# Substitutions in a minibinder against a Burkholderiales transposase protein

The target is a transposase protein from Burkholderiales; the sequence shown may be one domain of it.

Target sequence: MKERTLKEIEDEMEKHSKEGNIGKVMDLVDEHGNTFDKMAFACVDGNLGRVIELENLGVNCTDRGFIKAAVKHNQEVIVLHQVKQGASLDEVIEVAKIYENNHILNLAKSRKRDQMGKRK

Starting minibinder sequence, the first reference: MKLEIEKIETLEIMIEYLSKLEELLTDENNVGIKHKIKLAKKYFGVAIEEYIKKIKEEKKKLGLN

This is the structural model for those sequences.
Amino acid sequence: MKERTLKEIEDEMEKHSKEGNIGKVMDLVDEHGNTFDKMAFACVDGNLGRVIELENLGVNCTDRGFIKAAVKHNQEVIVLHQVKQGASLDEVIEVAKIYENNHILNLAKSRKRDQMGKRK
Amino acid sequence: MKLEIEKIETLEIMIEYLSKLEELLTDENNVGIKHKIKLAKKYFGVAIEEYIKKIKEEKKKLGLN
Repeated sequence: MKERTLKEIEDEMEKHSKEGNIGKVMDLVDEHGNTFDKMAFACVDGNLGRVIELENLGVNCTDRGFIKAAVKHNQEVIVLHQVKQGASLDEVIEVAKIYENNHILNLAKSRKRDQMGKRK
Repeated sequence: MKLEIEKIETLEIMIEYLSKLEELLTDENNVGIKHKIKLAKKYFGVAIEEYIKKIKEEKKKLGLN
């Protein structure tokens, strides 16, 4: 049972849309959105292996909703991965403040300071 | 031709409805639903373009200007 990539789902959406099969398009829209829900759950659970699998399906783990999931549930491994994949440290800091997560807040501030030092 | 026009009009109404729903959804608690709405609007648009192509082809076959 292989999960479909977002591209495979999108190609089918385009095909059925051109054929006028709007009901099928709505089913595919639902399947596409459910893949985003799986990423959110992986971020909540701290399951880095699963996050990477979903990235290989085409899901971008750096979306603000996924950052919120990881920060809210204190999943620092996921947050560090999200930063490695291009998430803004400023956004992580903001989200950490919203959820009053001092552990991730201090982690993100420390990493921001290290990055500025390395650039020089 | 009339069937294609009716389908286009129906899809345009659905897109307008989805746009109104999207307006009512605030961003942070509704990311997944807003994503689904954007996809639906996109692919309804693809269907509309295909019906427009069929209308143009039918006009050409009938010699309409």

The structures and binding effects described in this document are inferred by computation; none has been observed in an experiment.

## 1. F44Y

This step replaces Phe44 in helix 2 of the binder with tyrosine. In the reference, the Phe44 ring rests against two nonpolar target residues, Ile22 and Met26.

F44Y is predicted to leave the hold of the binder on the target looser than in the reference. The starting design therefore remains the reference. The model does not place Tyr44 reliably, so its new contacts are unknown. A likely reason is polarity: tyrosine adds a hydroxyl group to a ring that sits among nonpolar side chains.

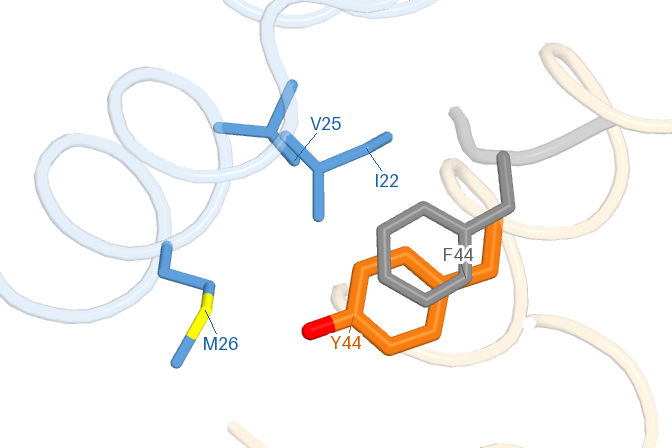
Close-up of F44Y with target residues Ile22, Val25 and Met26; the old side chain is gray, the new one orange and the target's residues blue. In every panel, a dashed line is a polar contact in that particular model; the text follows the consensus of the predictions, so the two can differ.

## 2. L11V + H35Q + Y43F + A47L

Four binder positions change together. In the reference, Leu11 in helix 1 packs against the target's Ile22. The other three are in helix 2: His35 hydrogen-bonds to the target's His32 and lies against His32 and Phe36; Tyr43 packs on Met13, Glu14 and Ser17, and its backbone hydrogen-bonds to Ser17; the backbone of Ala47 also hydrogen-bonds to Ser17.

L11V + H35Q + Y43F + A47L — predicted call: much worse. The reference is unchanged. None of the four new side chains has a trustworthy position in the model. Valine's smaller nonpolar surface at position 11 may contribute, but the step cannot divide the loss among its substitutions.

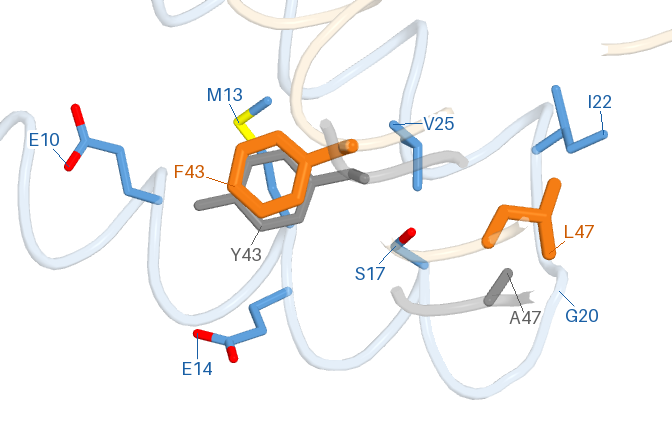
Close-up of Y43F and A47L with target residues Glu10, Met13, Glu14, Ser17, Gly20, Ile22 and Val25.

## 3. E28S + L39I + A40G + A47L

In the reference, Glu28, in the loop before helix 2, packs against the target's Lys68. Within helix 2, Leu39 packs on Met13, Val29 and His32 of the target, Ala40 makes only slight contact with Met26 and Val29, and the backbone of Ala47 hydrogen-bonds to Ser17.

The complex formed by the target and the binder bearing E28S + L39I + A40G + A47L is likely much looser than with the reference, which stays in place. The new side chains cannot be located with confidence. One plausible contributor is glycine at position 40, because glycine makes a helix more flexible. The separate effects remain unresolved.

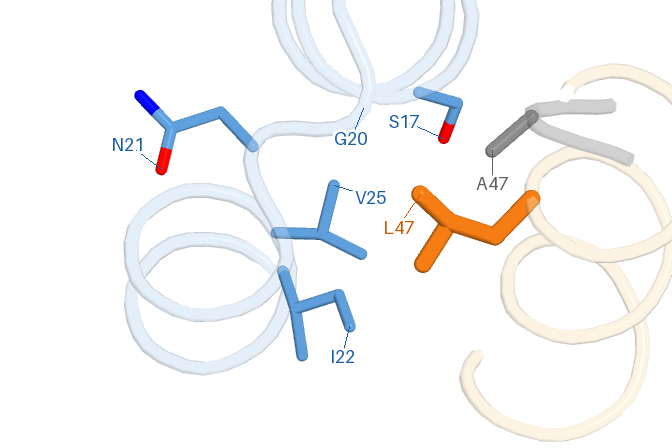
Close-up of A47L with target residues Ser17, Gly20, Asn21, Ile22 and Val25.

## 4. L39E + Y43L + F44L + A47E

All four substitutions fall in helix 2 of the binder. In the reference, Leu39 packs on the target's Met13, Val29 and His32; Tyr43 covers Met13, Glu14 and Ser17; Phe44 rests on Ile22 and Met26. The backbones of Tyr43 and Ala47 both hydrogen-bond to Ser17.

Flag on L39E + Y43L + F44L + A47E: possible large affinity loss, on the prediction. The reference is kept. The model offers no dependable placement for the new residues. Glutamate at position 39 puts a charge where a nonpolar side chain packs, which may account for part of the loss; the shares of the other three are unknown.

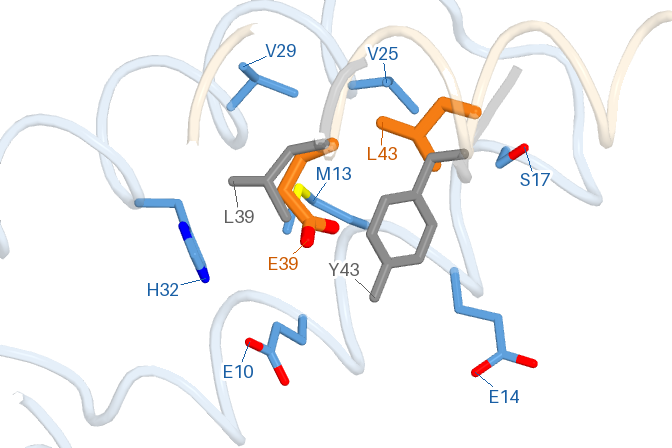
Close-up of Y43L and L39E with target residues Glu10, Met13, Glu14, Ser17, Val25, Val29 and His32.

## 5. V31P

Val31 lies near the start of the binder's helix 2. In the reference it makes no lasting contact with the target, so this substitution alters the helix more than the interface.

Probably, V31P leaves the binder binding the target about as tightly as the reference does. It is not carried forward. Pro31 also makes no steady contact, while the packing of the binder's Glu28 on the target's Lys68 disappears. Proline is generally tolerated near the start of a helix, which may be why the predicted change is so small.

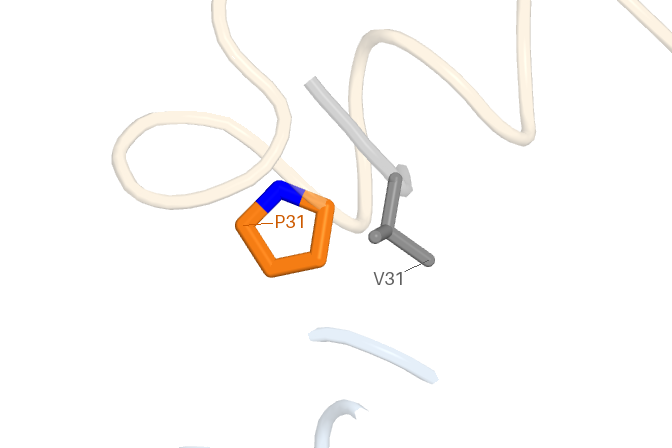
Close-up of V31P, where no target residue is close enough to be drawn.

## 6. H35Q + Y43A + F44Y + A47D

This step again changes four positions in helix 2. In the reference, His35 hydrogen-bonds to the target's His32 and packs on His32 and Phe36. Tyr43 packs on Met13, Glu14 and Ser17, while Phe44 packs on Ile22 and Met26. Backbone hydrogen bonds run from Tyr43 and Ala47 to Ser17.

H35Q + Y43A + F44Y + A47D is predicted to leave the hold of the binder on the target much looser than in the reference, which does not change. The positions of the replacements are uncertain. Y43A exchanges a large aromatic side chain for a very small one, so lost packing is a reasonable partial explanation, though the step does not isolate it.

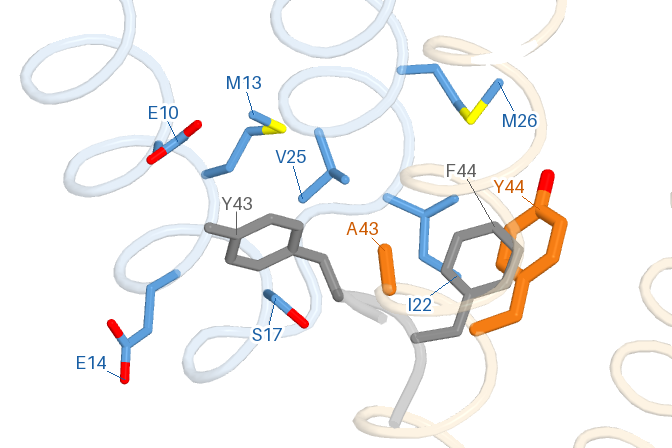
Close-up of Y43A and F44Y with target residues Glu10, Met13, Glu14, Ser17, Ile22, Val25 and Met26.

## 7. F44S

Phe44 is changed alone, this time to serine. In the reference, its ring packs against the target's Ile22 and Met26.

F44S — predicted call: worse. The reference stays as it is. Ser44 has no reliably modelled contacts. Serine is both smaller and more polar than phenylalanine, so it probably offers these nonpolar target residues much less to pack against.

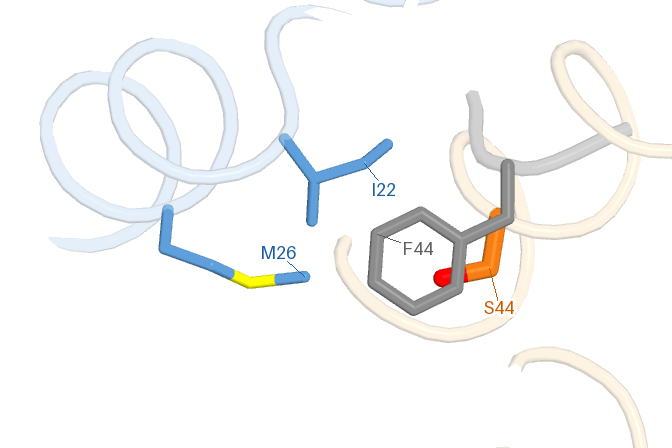
Close-up of F44S with target residues Ile22 and Met26.

## 8. E50D

Glu50 sits toward the end of the binder's helix 2, where it packs on the target's Lys18. Aspartate keeps the negative charge but has a shorter side chain.

The complex formed by the target and the binder bearing E50D is likely looser than with the reference, so the substitution is dropped. The model does not settle where Asp50 lies. Since the charge is the same, the shorter reach toward Lys18 is the likeliest reason.

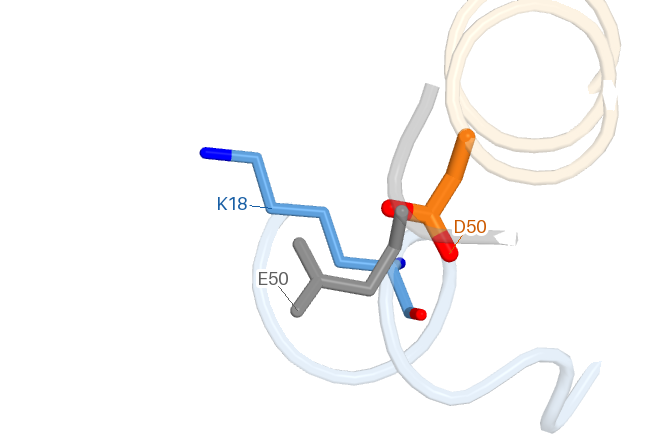
Close-up of E50D with target residue Lys18.

## 9. L11M

Leu11, in helix 1 of the binder, packs on the target's Ile22 in the reference. Methionine is also nonpolar, but longer and more flexible.

Flag on L11M: possible affinity loss, on the prediction. The starting design is still the reference. Met11 has no well-defined contacts. Its flexibility may make packing against Ile22 less favorable, but the modelled contacts do not confirm this.

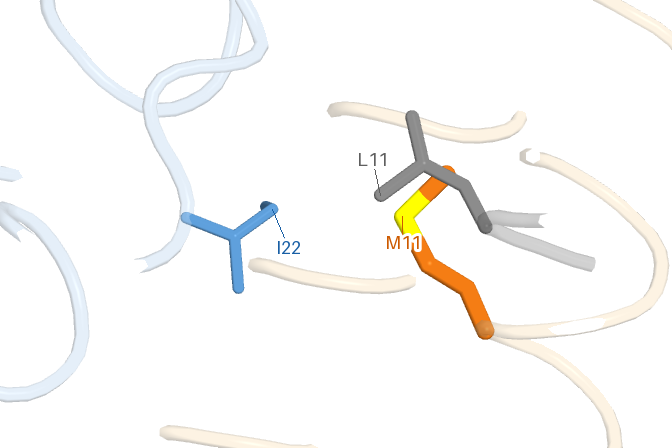
Close-up of L11M with target residue Ile22.

## 10. N30E + G32S + H35D + Y51K

These four substitutions are all in helix 2. In the reference, Asn30 and Gly32 have no steady target contact, His35 hydrogen-bonds to His32 and packs on His32 and Phe36, and Tyr51 only brushes Gly20.

Probably, N30E + G32S + H35D + Y51K leaves the binder binding the target much more tightly. This design becomes the new reference. Glu30 forms a salt bridge with the target's Lys68. The Ser32 side chain hydrogen-bonds to the backbone of Gly33 and to Asp37. Asp35 keeps the hydrogen bond to His32 and the packing on Phe36, while Lys51 still only brushes Gly20.

Elsewhere, the binder's Ile13 and Tyr17 gain packing on Met26, and Met14 gains packing on Ile22. Packing of Glu28 on Lys68 and of Phe44 on Ile22 is lost. The added charged and polar contacts plausibly help, but the gain belongs to the set.

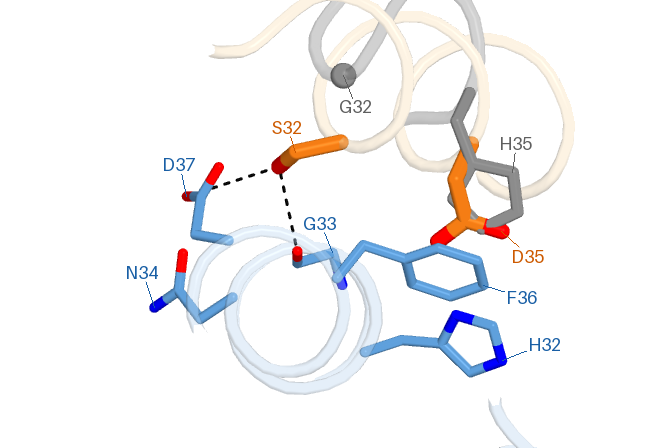
Close-up of H35D and G32S with target residues His32, Gly33, Asn34, Phe36 and Asp37.

## 11. Y43N

Tyr43 is changed alone, to asparagine. In the new reference, it packs on Met13, Glu14 and Ser17 of the target.

Y43N is predicted to leave the hold of the binder on the target much looser than in the reference, so Tyr43 is retained. Asn43 is not placed confidently. Asparagine is smaller, more polar and not aromatic, so a loss of packing surface is the probable cause.

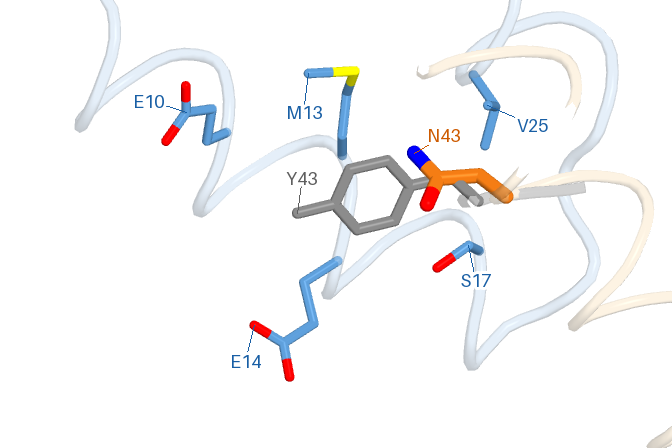
Close-up of Y43N, with the variant laid onto the earlier design's pose and target residues Glu10, Met13, Glu14, Ser17 and Val25 drawn.

## 12. K36F

Lys36 lies in the middle of the polar stretch of helix 2. In the reference, it forms a salt bridge with the target's Asp30, hydrogen-bonds to Asn34 and packs on Val29, Asp30 and Gly33.

K36F — predicted call: much worse. The reference keeps Lys36. The model gives no firm position for Phe36 of the binder. Phenylalanine has no charge to pair with Asp30, which is the likely reason for the loss.

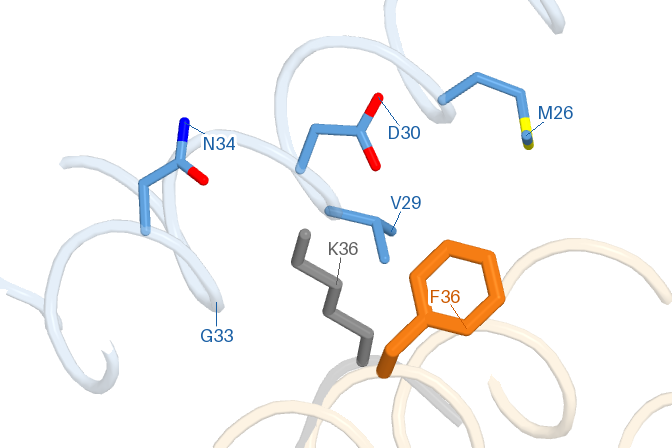
Close-up of K36F with target residues Met26, Val29, Asp30, Gly33 and Asn34.

## 13. K7L

Lys7 is in helix 1 of the binder and makes no steady contact with the target in the reference. The substitution replaces a charged side chain with a nonpolar one.

The complex formed by the target and the binder bearing K7L is likely tighter than with the reference, and K7L is carried forward. Leu7 does not contact the target steadily either. The only listed change is that the binder's Asp35 now also packs on His32. The contacts do not explain how position 7 produces the predicted gain.

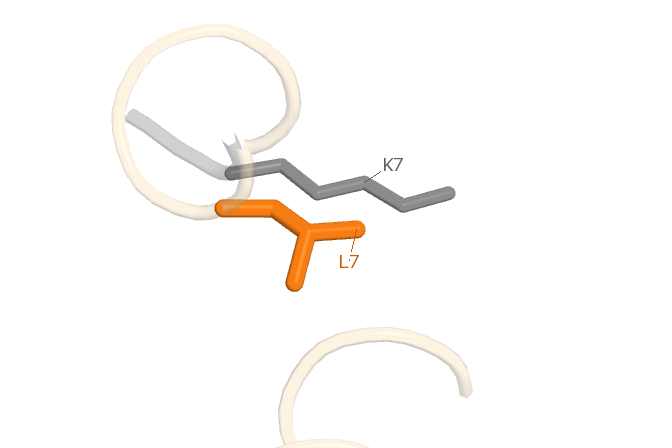
Close-up of K7L, where no target residue is close enough to be drawn.

## 14. A47I

In the reference, Ala47 in helix 2 packs on the target's Ile22, and its backbone hydrogen-bonds to Ser17. Isoleucine enlarges the nonpolar side chain at this position.

Flag on A47I: possible affinity gain, on the prediction. The substitution joins the reference. Ile47 packs on Ser17, Gly20, Ile22 and Val25, and the binder's Phe44 regains packing on Ile22. In exchange, Thr10 loses its contact with Ile22, Tyr43 its backbone hydrogen bond to Ser17, and Glu50 its packing on Lys18. The wider nonpolar contact of Ile47 probably outweighs these losses.

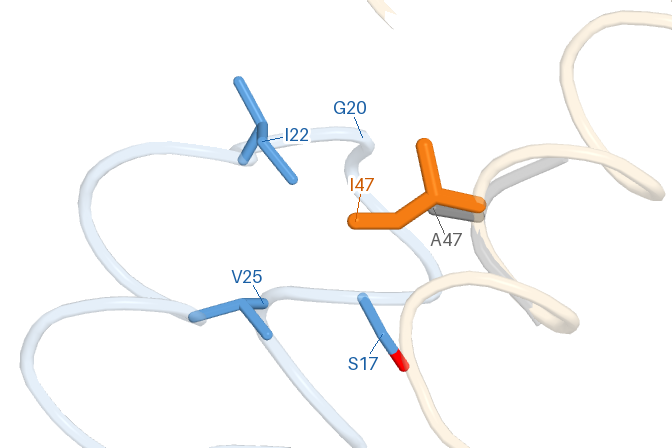
Close-up of A47I with target residues Ser17, Gly20, Ile22 and Val25.

## 15. D27L + S32H + D35Y + K36Q

In the reference, Asp27, in the loop before helix 2, only grazes the target's Lys68. The Ser32 side chain hydrogen-bonds to the backbone of Gly33 and to Asp37. Asp35 hydrogen-bonds to His32 and to the backbone of Gly33, and packs on His32 and Phe36. Lys36 pairs with Asp30, hydrogen-bonds to Asn34, and packs on Val29, Asp30 and Gly33.

Probably, D27L + S32H + D35Y + K36Q leaves the binder binding the target much less tightly, so the reference is unchanged. Leu27 still only grazes Lys68. His32 of the binder keeps a hydrogen bond to Asp37 and packs on Phe36, and Tyr35 packs on His32 and Phe36 without hydrogen bonds. Gln36 hydrogen-bonds to the backbone of Val29 and packs on Val29 and Gly33. The binder's Tyr17 also gains a hydrogen bond to the backbone of Met26.

Loss of the charge pairing with Asp30 is a likely contributor, though the step does not isolate it.

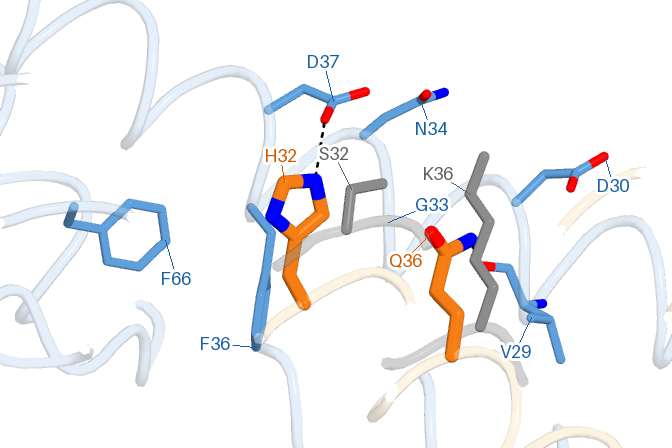
Close-up of K36Q and S32H with target residues Val29, Asp30, Gly33, Asn34, Phe36, Asp37 and Phe66.

## 16. L39I

Leu39, in helix 2, packs on Met13 and His32 of the target in the reference. Isoleucine is a nonpolar side chain of the same size but different shape.

L39I is predicted to leave the hold of the binder on the target about as it is in the reference, and it is not adopted. Ile39 packs on the same two residues, and the neighboring Ala40 gains packing on Val29. The similar size and nonpolar character of the two side chains probably explain the small effect.

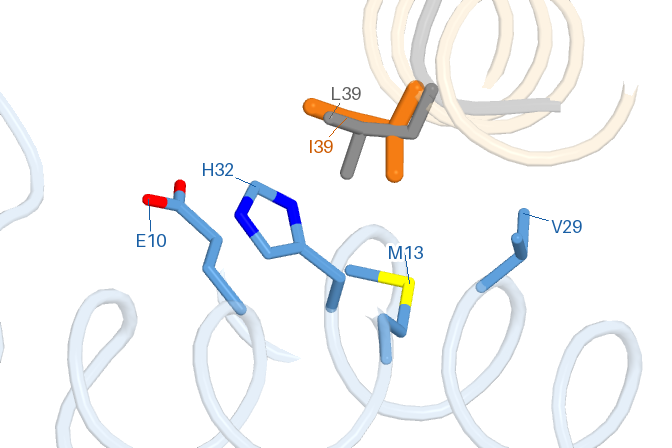
Close-up of L39I with target residues Glu10, Met13, Val29 and His32.

## Final design

The best design overall is the reference that results from step 14. It carries K7L, N30E, G32S, H35D, A47I and Y51K, and is predicted to bind much more tightly than the starting design.

Final minibinder sequence: MKLEIELIETLEIMIEYLSKLEELLTDENEVSIKDKIKLAKKYFGVIIEEKIKKIKEEKKKLGLN

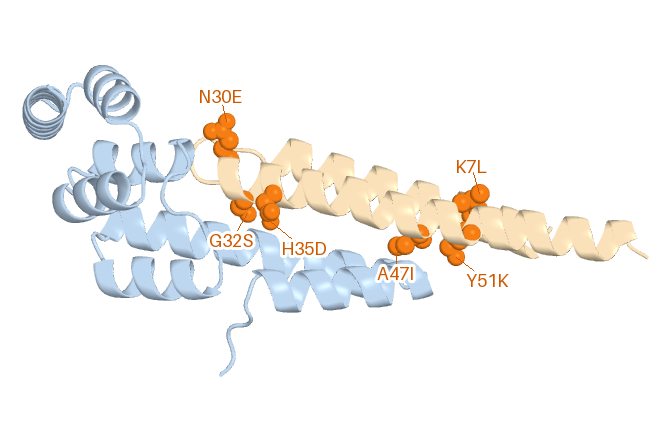
The whole final complex, with the target in pale blue, the binder in pale orange and the side chains that differ from the start shown as orange spheres.

## What this target wants from a binder

Helix 2 of the binder carries most of the modelled interface, and its two ends call for different chemistry. Toward its later part, the predictions favor nonpolar and aromatic side chains. Phe44 packs on Ile22, Val25 and Met26 of the target, and both single replacements tested, tyrosine and serine, are predicted to weaken binding. Tyr43 packs on Met13, Glu14 and Ser17; asparagine alone is strongly disfavored there, while phenylalanine, leucine and alanine appear only in losing combinations. Position 47 benefits from isoleucine, but the leucine, aspartate and glutamate variants were never tested alone. Position 39 accepts leucine or isoleucine about equally.

The earlier part of helix 2 favors charged and polar groups. Lys36 pairs with the target's Asp30, and losing its charge goes with a large predicted loss, both alone as phenylalanine and in a group as glutamine. Glu30 opposite Lys68, Ser32 near Gly33 and Asp37, and Asp35 near His32 arrive in one strongly favored set, so their individual value is unresolved.

Helix 1 adds support through Ile13, Met14 and Tyr17, which pack around Ile22 and Met26, although none of these three was varied. Leucine at position 11 is favored over methionine in the starting design, but it has no listed contact in the final one. Leucine at position 7 is favored for reasons the contacts do not show. Glu50 is preferred to aspartate in the starting design, yet its contact with Lys18 is later lost without a net predicted penalty.

The predictions therefore advise against shrinking Tyr43, making position 44 more polar, or removing the charge of Lys36. They favor a broad nonpolar surface facing Ile22, Val25 and Met26, and a positive charge facing Asp30.